Researcher: The target is a DUF6265 domain-containing protein from Aliiglaciecola.

Target sequence: MQRLISLISVAILVFFGQSTLNTAKASCTTLSQLDWILGTWQTQPDGNTQETWYKISEDTFSGIGSSRNSAGKLQQQESMRLVQMQSDLFYLAKVGHNSMPIPFRVTKCAENSVTFENPTHDFPNKLVYMRTKNKMHVAVSGFNNKGFDVHYQLASQD

Starting binder: MSEAERRRRTGAPAPMSREEYLEALRRARRRGDDVEALINLMRKGGKDISPEELEEIVRELRREQ

This is the structural model for those sequences.
């Protein structure tokens, strides 16, 4: 019995390790699993809307959203956060000012996709970030899956 | 094909009407939510609702107070 466990354990660990580690996308329990969101993202083709994410600490990313007109003048700026609280991850919409942020909990996670939800709202109650190479698609939806989306490309500077 | 995969491939939620945007804001106000935060989020959807139309909706909401 111990000899079988020894051989099977080595082969199973290598085989299961590859399979189970590759399928760990069903849960996100640490913020580093969202490192693929970090960077500066700009709408195509004009780049007038921008979303920048950078790491503050192991448990917090800071996000800045901004819009510029065609002359390059800043029209609007807002802040967001991605935070880890134990094994839960949250998106906080509009951090700062005298308003309370709207929290969205991570409910689904994959290698290049994450879903944030707040089931207490009609709209929005879901945000989906999905990266494909240097493109990011953000879908904002609510009741009856109605909403809008934003299409970003990663800025050419790191 | 999974729901997540289908959404990734199609890429877009179903569009909201002007009335649906306004009602979402009215519901947020009735709940005591941060209506200004929701308005800012909606501004990101400029391809689906124009900035001019959204500001008209906001003006209508504020006249109801």
């Amino acid at each position: 019995m111990q000899r079988l466990i020894s051989l099977i354990s080595v082969a199973i660990l290598v085989f299961f390790g590859q399979s189970t580690l590759n399928t760990a996308k069903a849960s996100c329990t640490t913020l580093s699993q969202l490192d693929w969101i970090l960077g500066t993202w700009q709408t195509q083709p004009d780049g007038n809307t921008q979303e920048t994410w950078y790491k503050i600490s192991e448990d917090t990313f800071s996000g800045i959203g901004s819009s510029r007109n065609s002359a390059g003048k800043l029209q609007q700026q807002e802040s967001m956060r991605l935070v880890q609280m134990q094994s839960d991850l949250f998106y906080l919409a509009k951090v700062g000012h005298n308003s309370m942020p709207i929290p969205f909990r991570v409910t689904k996670c994959a290698e290049n996709s994450v879903t944030f939800e707040n089931p207490t709202h009609d709209f929005p109650n879901k945000l989906v970030y999905m990266r494909t190479k240097n493109k990011m698609h953000v879908a904002v939806s609510g009741f009856n899956n109605k909403g809008f989306d934003v299409h970003y490309q990663l800025a050419s500077q790191d | 094909m999974s729901e997540a995969e289908r959404r990734r491939r199609t890429g877009a939620p179903a569009p909201m009407s002007r009335e649906e945007y306004l009602e979402a804001l009215r519901r947020a106000r009735r709940r005591g939510d941060d209506v200004e935060a929701l308005i800012n989020l909606m501004r990101k959807g400029g391809k689906d609702i124009s900035p001019e139309e959204l500001e008209e909706i906001v003006r209508e909401l504020r006249r109801e107070q």

Modeller: The structures and binding changes here all reflect a model's prediction of each variant's interface, not measurements.

Researcher: What does A14P do in the binder's loop?

Modeller: It leaves predicted binding about the same, so alanine stays. The backbone of A14 hydrogen-bonds to those of target N145 and G147. Proline, which has no amide hydrogen to donate, keeps only the G147 bond, and that loss appears tolerable.

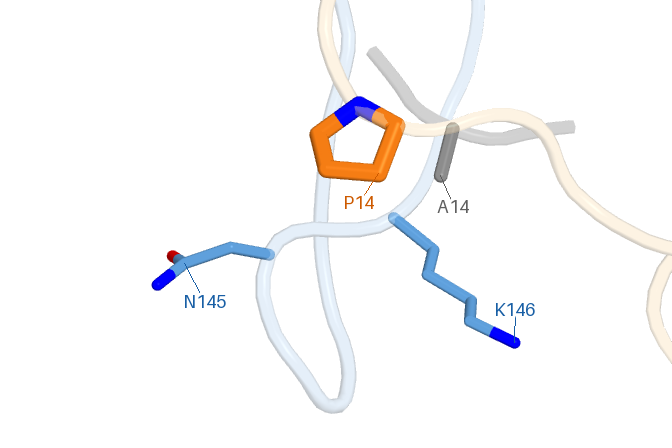
A14P beside target N145 and K146, with the old side chain in gray, the new one in orange and target residues in blue. These views use one predicted model apiece and draw its polar contacts as dashes; only those that persist from model to model count as bonds in the text.

Researcher: And G45A, in the loop after the binder's third helix?

Modeller: This swap is predicted to stabilize the complex, and it is carried forward. Glycine only grazes target F148, whereas alanine rests against it, probably because the added methyl offers the aromatic ring a nonpolar surface. Binder R7 also gains a salt bridge to target D149.

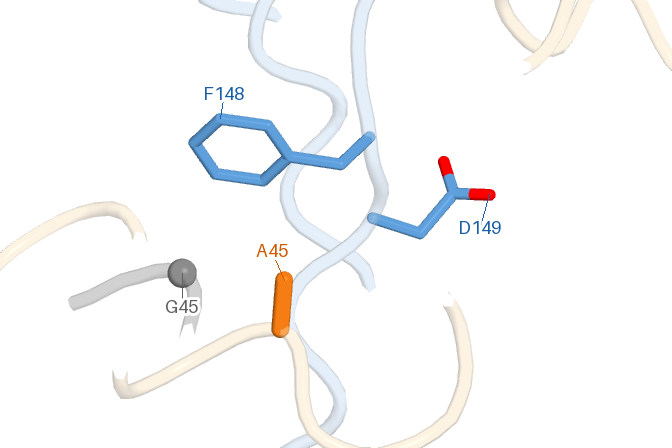
G45A with target F148 and D149.

Researcher: How does D48A fare, further along that loop?

Modeller: It gives a poorer predicted binder than the best design so far. Alanine removes a negative charge close to target D149, but it also gives up aspartate's hydrogen bond to that residue's backbone and most of its packing against target F148. The salt bridge from binder R7 goes too. Those contacts seem to outweigh any repulsion, and D48 stays.

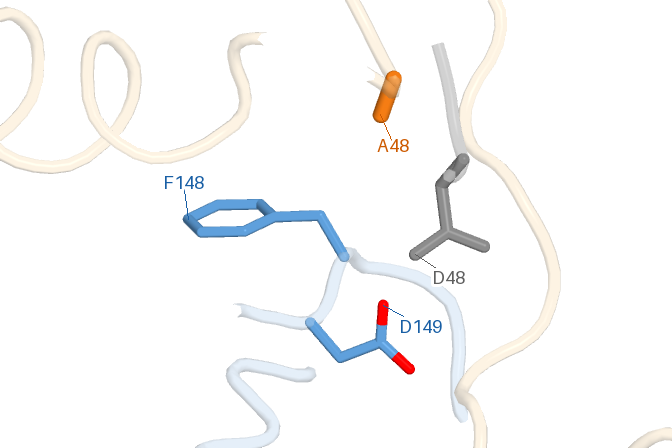
D48A next to target F148 and D149.

Researcher: What about D33M, in the loop between the binder's second and third helices?

Modeller: It is predicted to destabilize the complex greatly and is dropped. Methionine lies against target H121, which aspartate hardly reaches, but elsewhere binder R7, R31 and K47 lose contacts with target D149, F123 and H151, respectively. Aspartate may help the loop hold a shape that positions the rest of the binder.

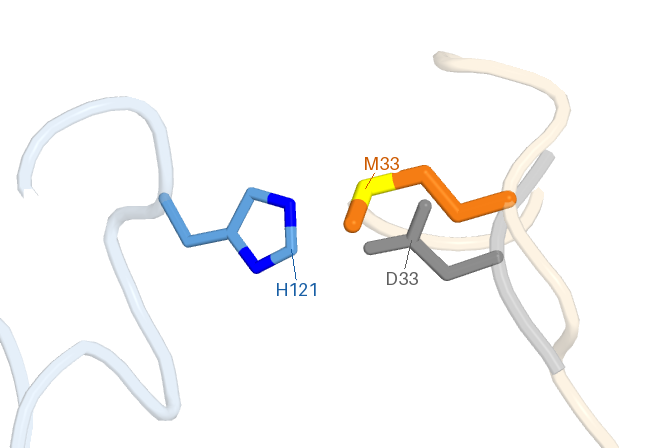
D33M with target H121.

Researcher: What happens with N40Y, on the binder's third helix?

Modeller: The variant is a far poorer predicted binder, so it is set aside. Asparagine touches target Q76 and hydrogen-bonds to it. With tyrosine, the binder cannot be placed reliably on the target. A rigid aromatic ring may fit this polar patch badly, though there are no new contacts to confirm that.

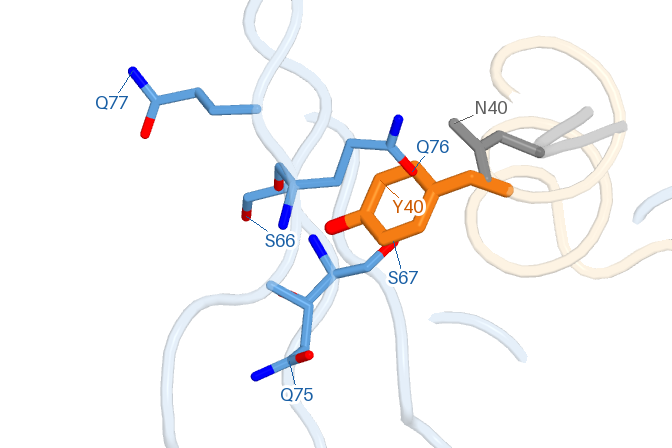
N40Y laid onto the earlier design's pose, near target Q75, Q76 and Q77.

Researcher: Suppose the binder takes E20G, R31S and D33Y together.

Modeller: That combination is predicted to destabilize the complex severely, and none of it is kept. On the binder's second helix, E20 forms a salt bridge with target K146 and R31 with target D122. Glycine and serine cannot make those pairs, and tyrosine replaces the loop aspartate near target H121. No dependable arrangement emerges, and the blame cannot be assigned to one swap.

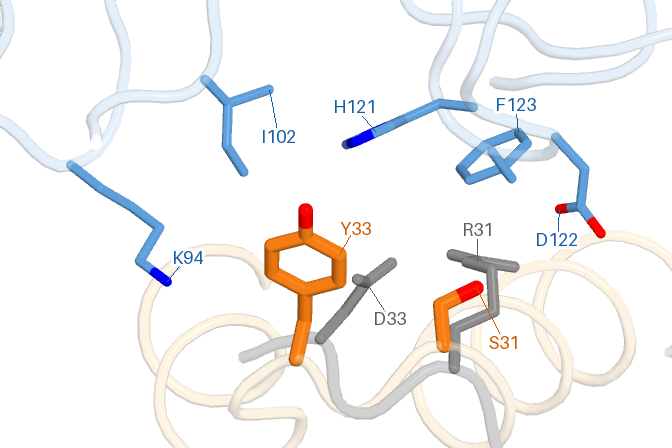
D33Y and R31S overlaid on the earlier design's pose, with target H121, D122 and F123.

Researcher: And E20D alone?

Modeller: Predicted stability is essentially unchanged, and glutamate stays. The shorter aspartate preserves both the packing and the salt bridge with target K146, suggesting that either acidic side chain can reach this flexible lysine.

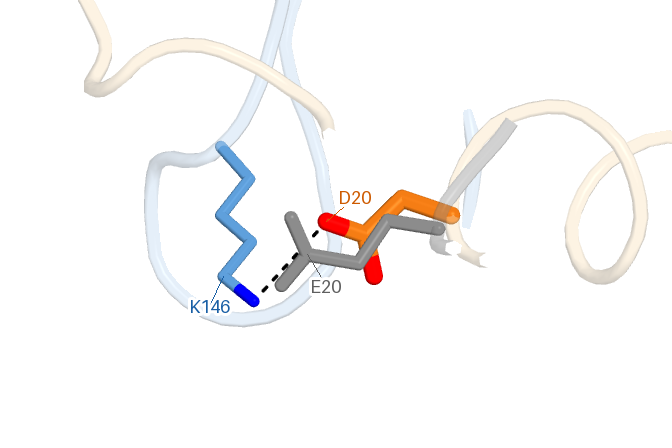
E20D beside target K146.

Researcher: What does L38V do on the binder's third helix?

Modeller: It makes neither a better nor a poorer predicted binder, so leucine remains. Leucine leans on target F123, while valine meets neighbouring P124. Other contacts trade off: binder D34 gains a hydrogen bond to target S99, for example, while binder L41 leaves target V140. This nonpolar patch seems to accept either side chain.

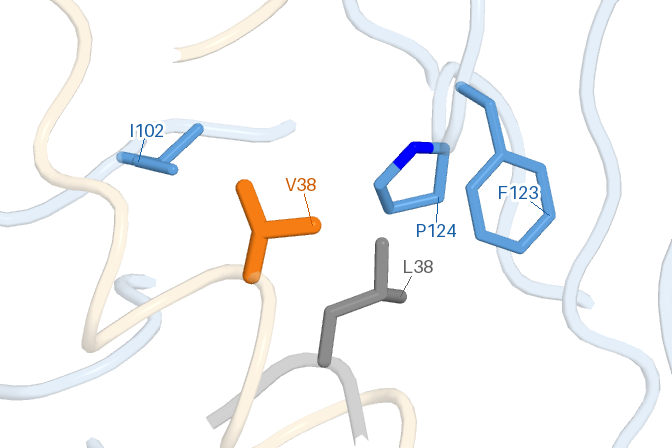
L38V with target I102, F123 and P124.

Researcher: How about A12S, in the loop after the binder's first helix?

Modeller: The result is a better predicted binder, and A12S joins G45A in the best design so far. Alanine only brushes target N145 and D149, but serine hydrogen-bonds to D149. Giving that acidic residue a hydroxyl partner plausibly explains the gain, even though binder R31 loses its bond to the backbone of target F123.

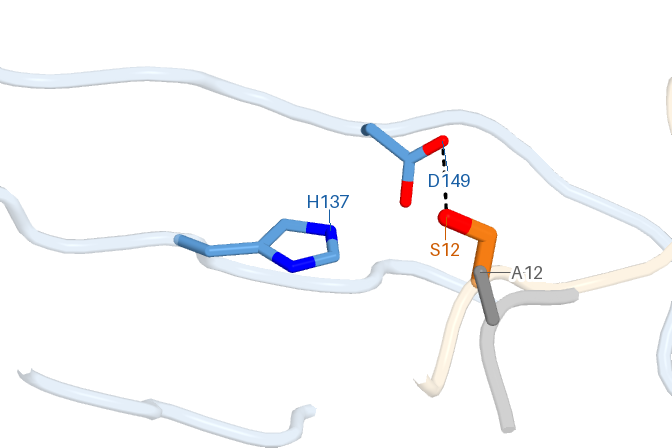
A12S near target H137 and D149.

Researcher: What comes of combining Y21H, R31M and K44L on the binder's helices?

Modeller: A much poorer predicted binder, which is discarded. Beforehand, Y21 packs against target F148, R31 pairs with target D122, and K44 lies across target T43, T49 and V150. The swaps shrink an aromatic ring and remove two positive charges. The variant's placement is too uncertain to show new contacts, and the individual effects cannot be separated.

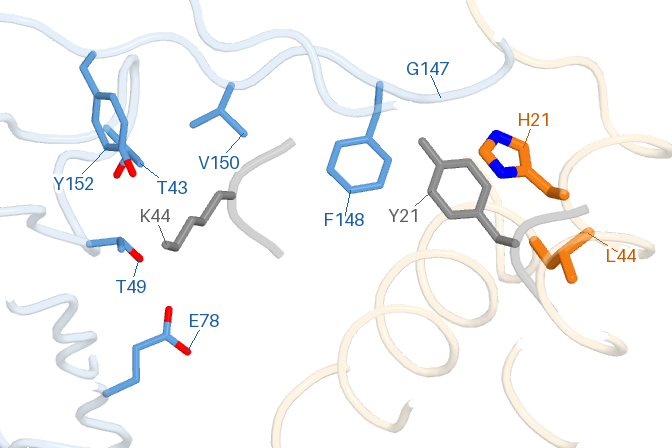
K44L and Y21H laid onto the earlier design's pose, with target T43, T49, F148 and V150.

Researcher: And M16R, in the loop leading to the binder's second helix?

Modeller: It is predicted to destabilize the complex sharply, so methionine stays. M16 nestles against target F123, K146 and G147, while the arginine variant has no trustworthy bound position. A positive charge is probably unwelcome between a hydrophobic ring and a lysine.

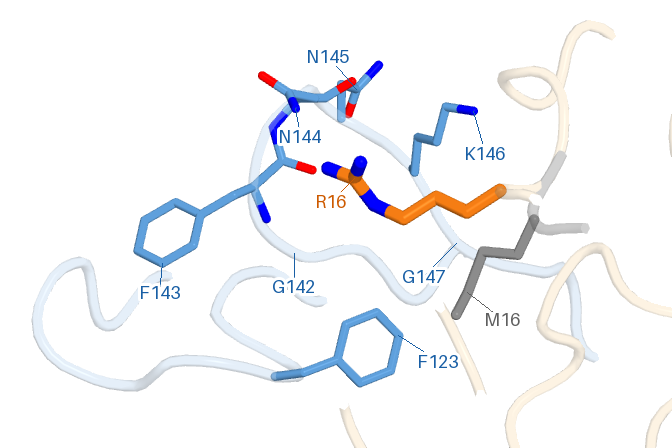
M16R superimposed on the earlier design's pose, near target F123, K146 and G147.

Researcher: What about T10K, M16F and A45G together?

Modeller: They make a poorer predicted binder and are not kept. On the binder's first helix, lysine skims target M130 and H137 just as threonine does. F16 retains methionine's partners and adds a backbone hydrogen bond to target G147. G45 loses its packing on target F148, and binder D48 lets go of target F148 and D149. The earlier G45A result makes its reversal a likely contributor, although this variant does not isolate it.

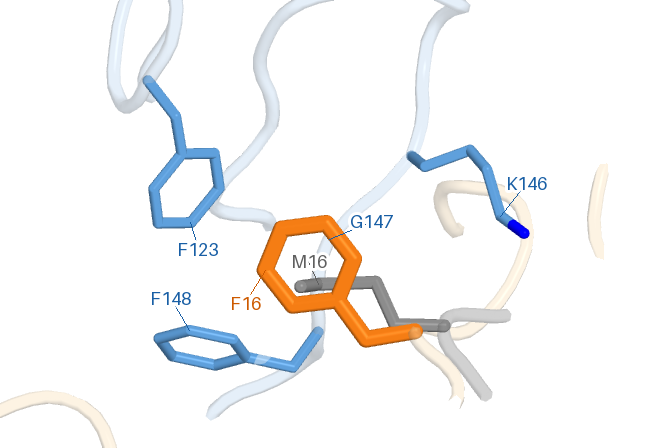
M16F with target F123, K146, G147 and F148.

Researcher: And if M16F comes with R31N and D48P?

Modeller: That set is predicted to destabilize the complex heavily, leaving the best design so far unchanged. F16 now also reaches target F143 and F148. However, N31 lacks the salt bridge to target D122, and P48 loses the hydrogen bond to target D149 and most of the contact with F148. Together those losses may outweigh the extra packing.

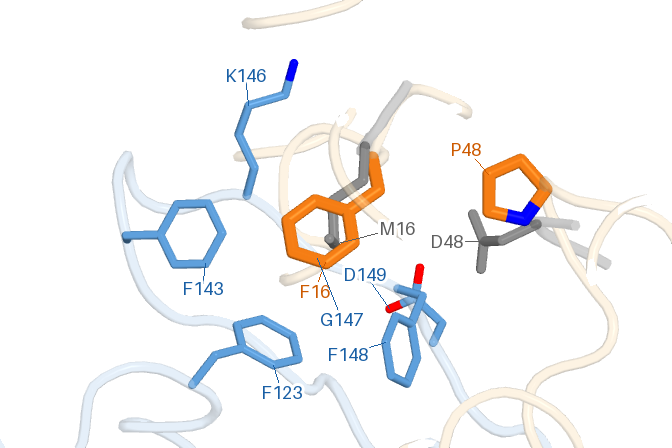
M16F and D48P with target F123, F143, F148 and D149.

Researcher: What does M16F do by itself?

Modeller: Predicted binding holds about level, and methionine is retained. Phenylalanine keeps the old partners, adds target F143 and F148, and makes the backbone bond to target G147, yet the extra contacts bring no clear benefit. This points toward the accompanying swaps as the trouble in the previous two variants.

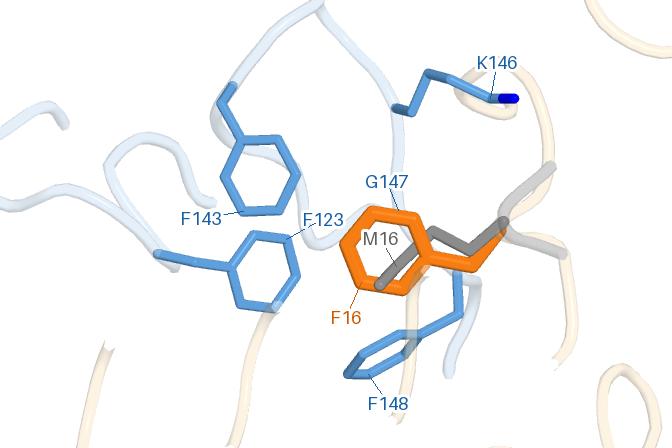
M16F among target F123, F143, K146, G147 and F148.

Researcher: How does the binder fare with A14E, N40R and K47D?

Modeller: These swaps are predicted to stabilize the complex, and all three are carried forward. E14 keeps alanine's backbone bonds to target N145 and G147 and its packing on target K146. R40 exchanges target Q76 for packing on Q77 and a salt bridge with E78, while D47 largely gives up lysine's contact with target H151. Binder P15 also gains a backbone hydrogen bond to target K146. The new charge pair is a plausible contributor, but no single swap can be credited.

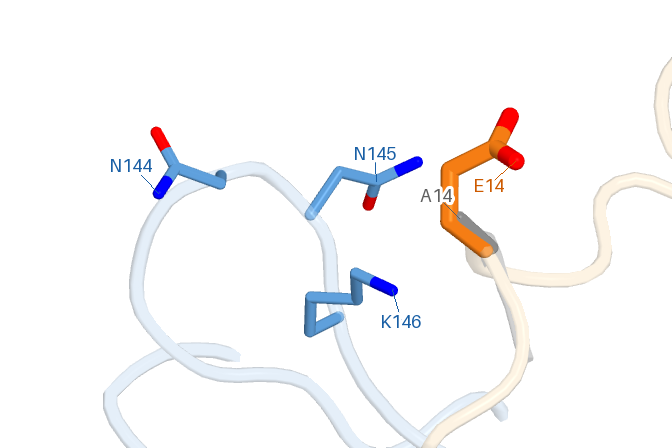
A14E beside target N144, N145 and K146.

Researcher: What happens with S12H, A24G and K44A?

Modeller: The variant is a far poorer predicted binder and is rejected. H12 trades serine's hydrogen bond to target D149 for contacts with target H137 and N145, and binder R7 loses D149 as well. A44 still meets target T49 and V150 but no longer T43. G24, like alanine, scarcely touches target F123, though glycine may loosen the binder's second helix. Any of these could contribute.

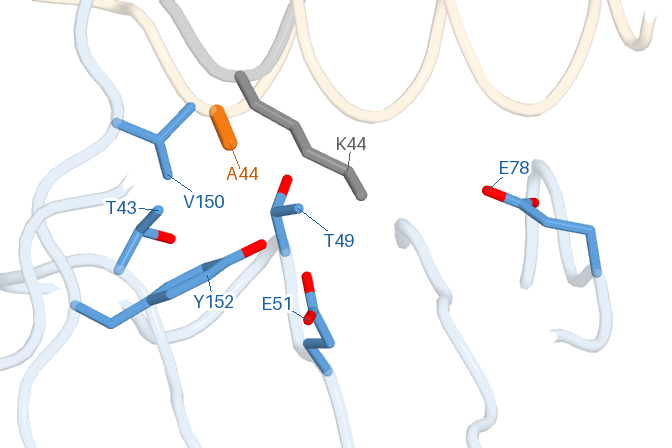
K44A with target T43, T49 and V150.

Researcher: Which design is best overall?

Modeller: The one carrying A12S, A14E, N40R, G45A and K47D. It is a far better predicted binder than the start, and its interface is modelled with confidence.

Final binder: MSEAERRRRTGSPEPMSREEYLEALRRARRRGDDVEALIRLMRKAGDDISPEELEEIVRELRREQ

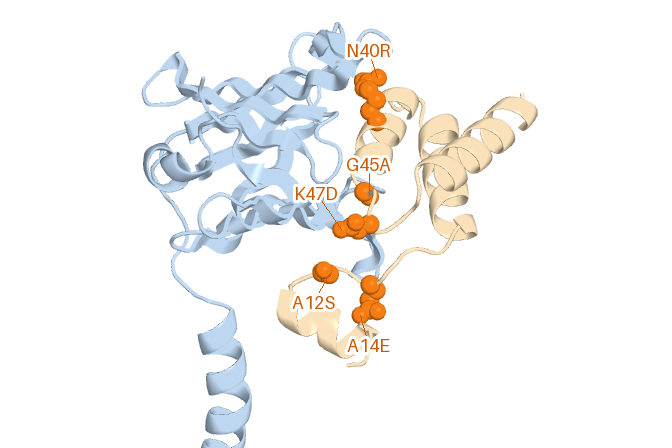
The whole final complex, with the target in pale blue, the binder in pale orange and side chains that differ from the start as orange spheres.

Researcher: So what does this target want from a binder?

Modeller: The predictions favor nonpolar cover for two target phenylalanines. Binder M16 and L38 cover F123, while binder P13, Y21, L41, M42 and A45 gather around F148. Position 16 accepts methionine or phenylalanine, 38 accepts leucine or valine, and 45 does better with alanine than glycine.

Around that core they favor matched polar partners. The binder's backbone at 14 pairs with target N145 and G147, a small hydroxyl at 12 bonds to target D149, and an acid at 20 meets target K146. Binder arginines at 7, 27, 31 and 40 answer the target's acidic D149, D122 and E78, and the long K44 side chain spans target T43, T49 and V150, though none of these is assessed alone.

The predictions argue against arginine at binder position 16, tyrosine at 40, and replacing the loop aspartates at 33 and 48, even when a swap adds packing or removes an apparent charge clash.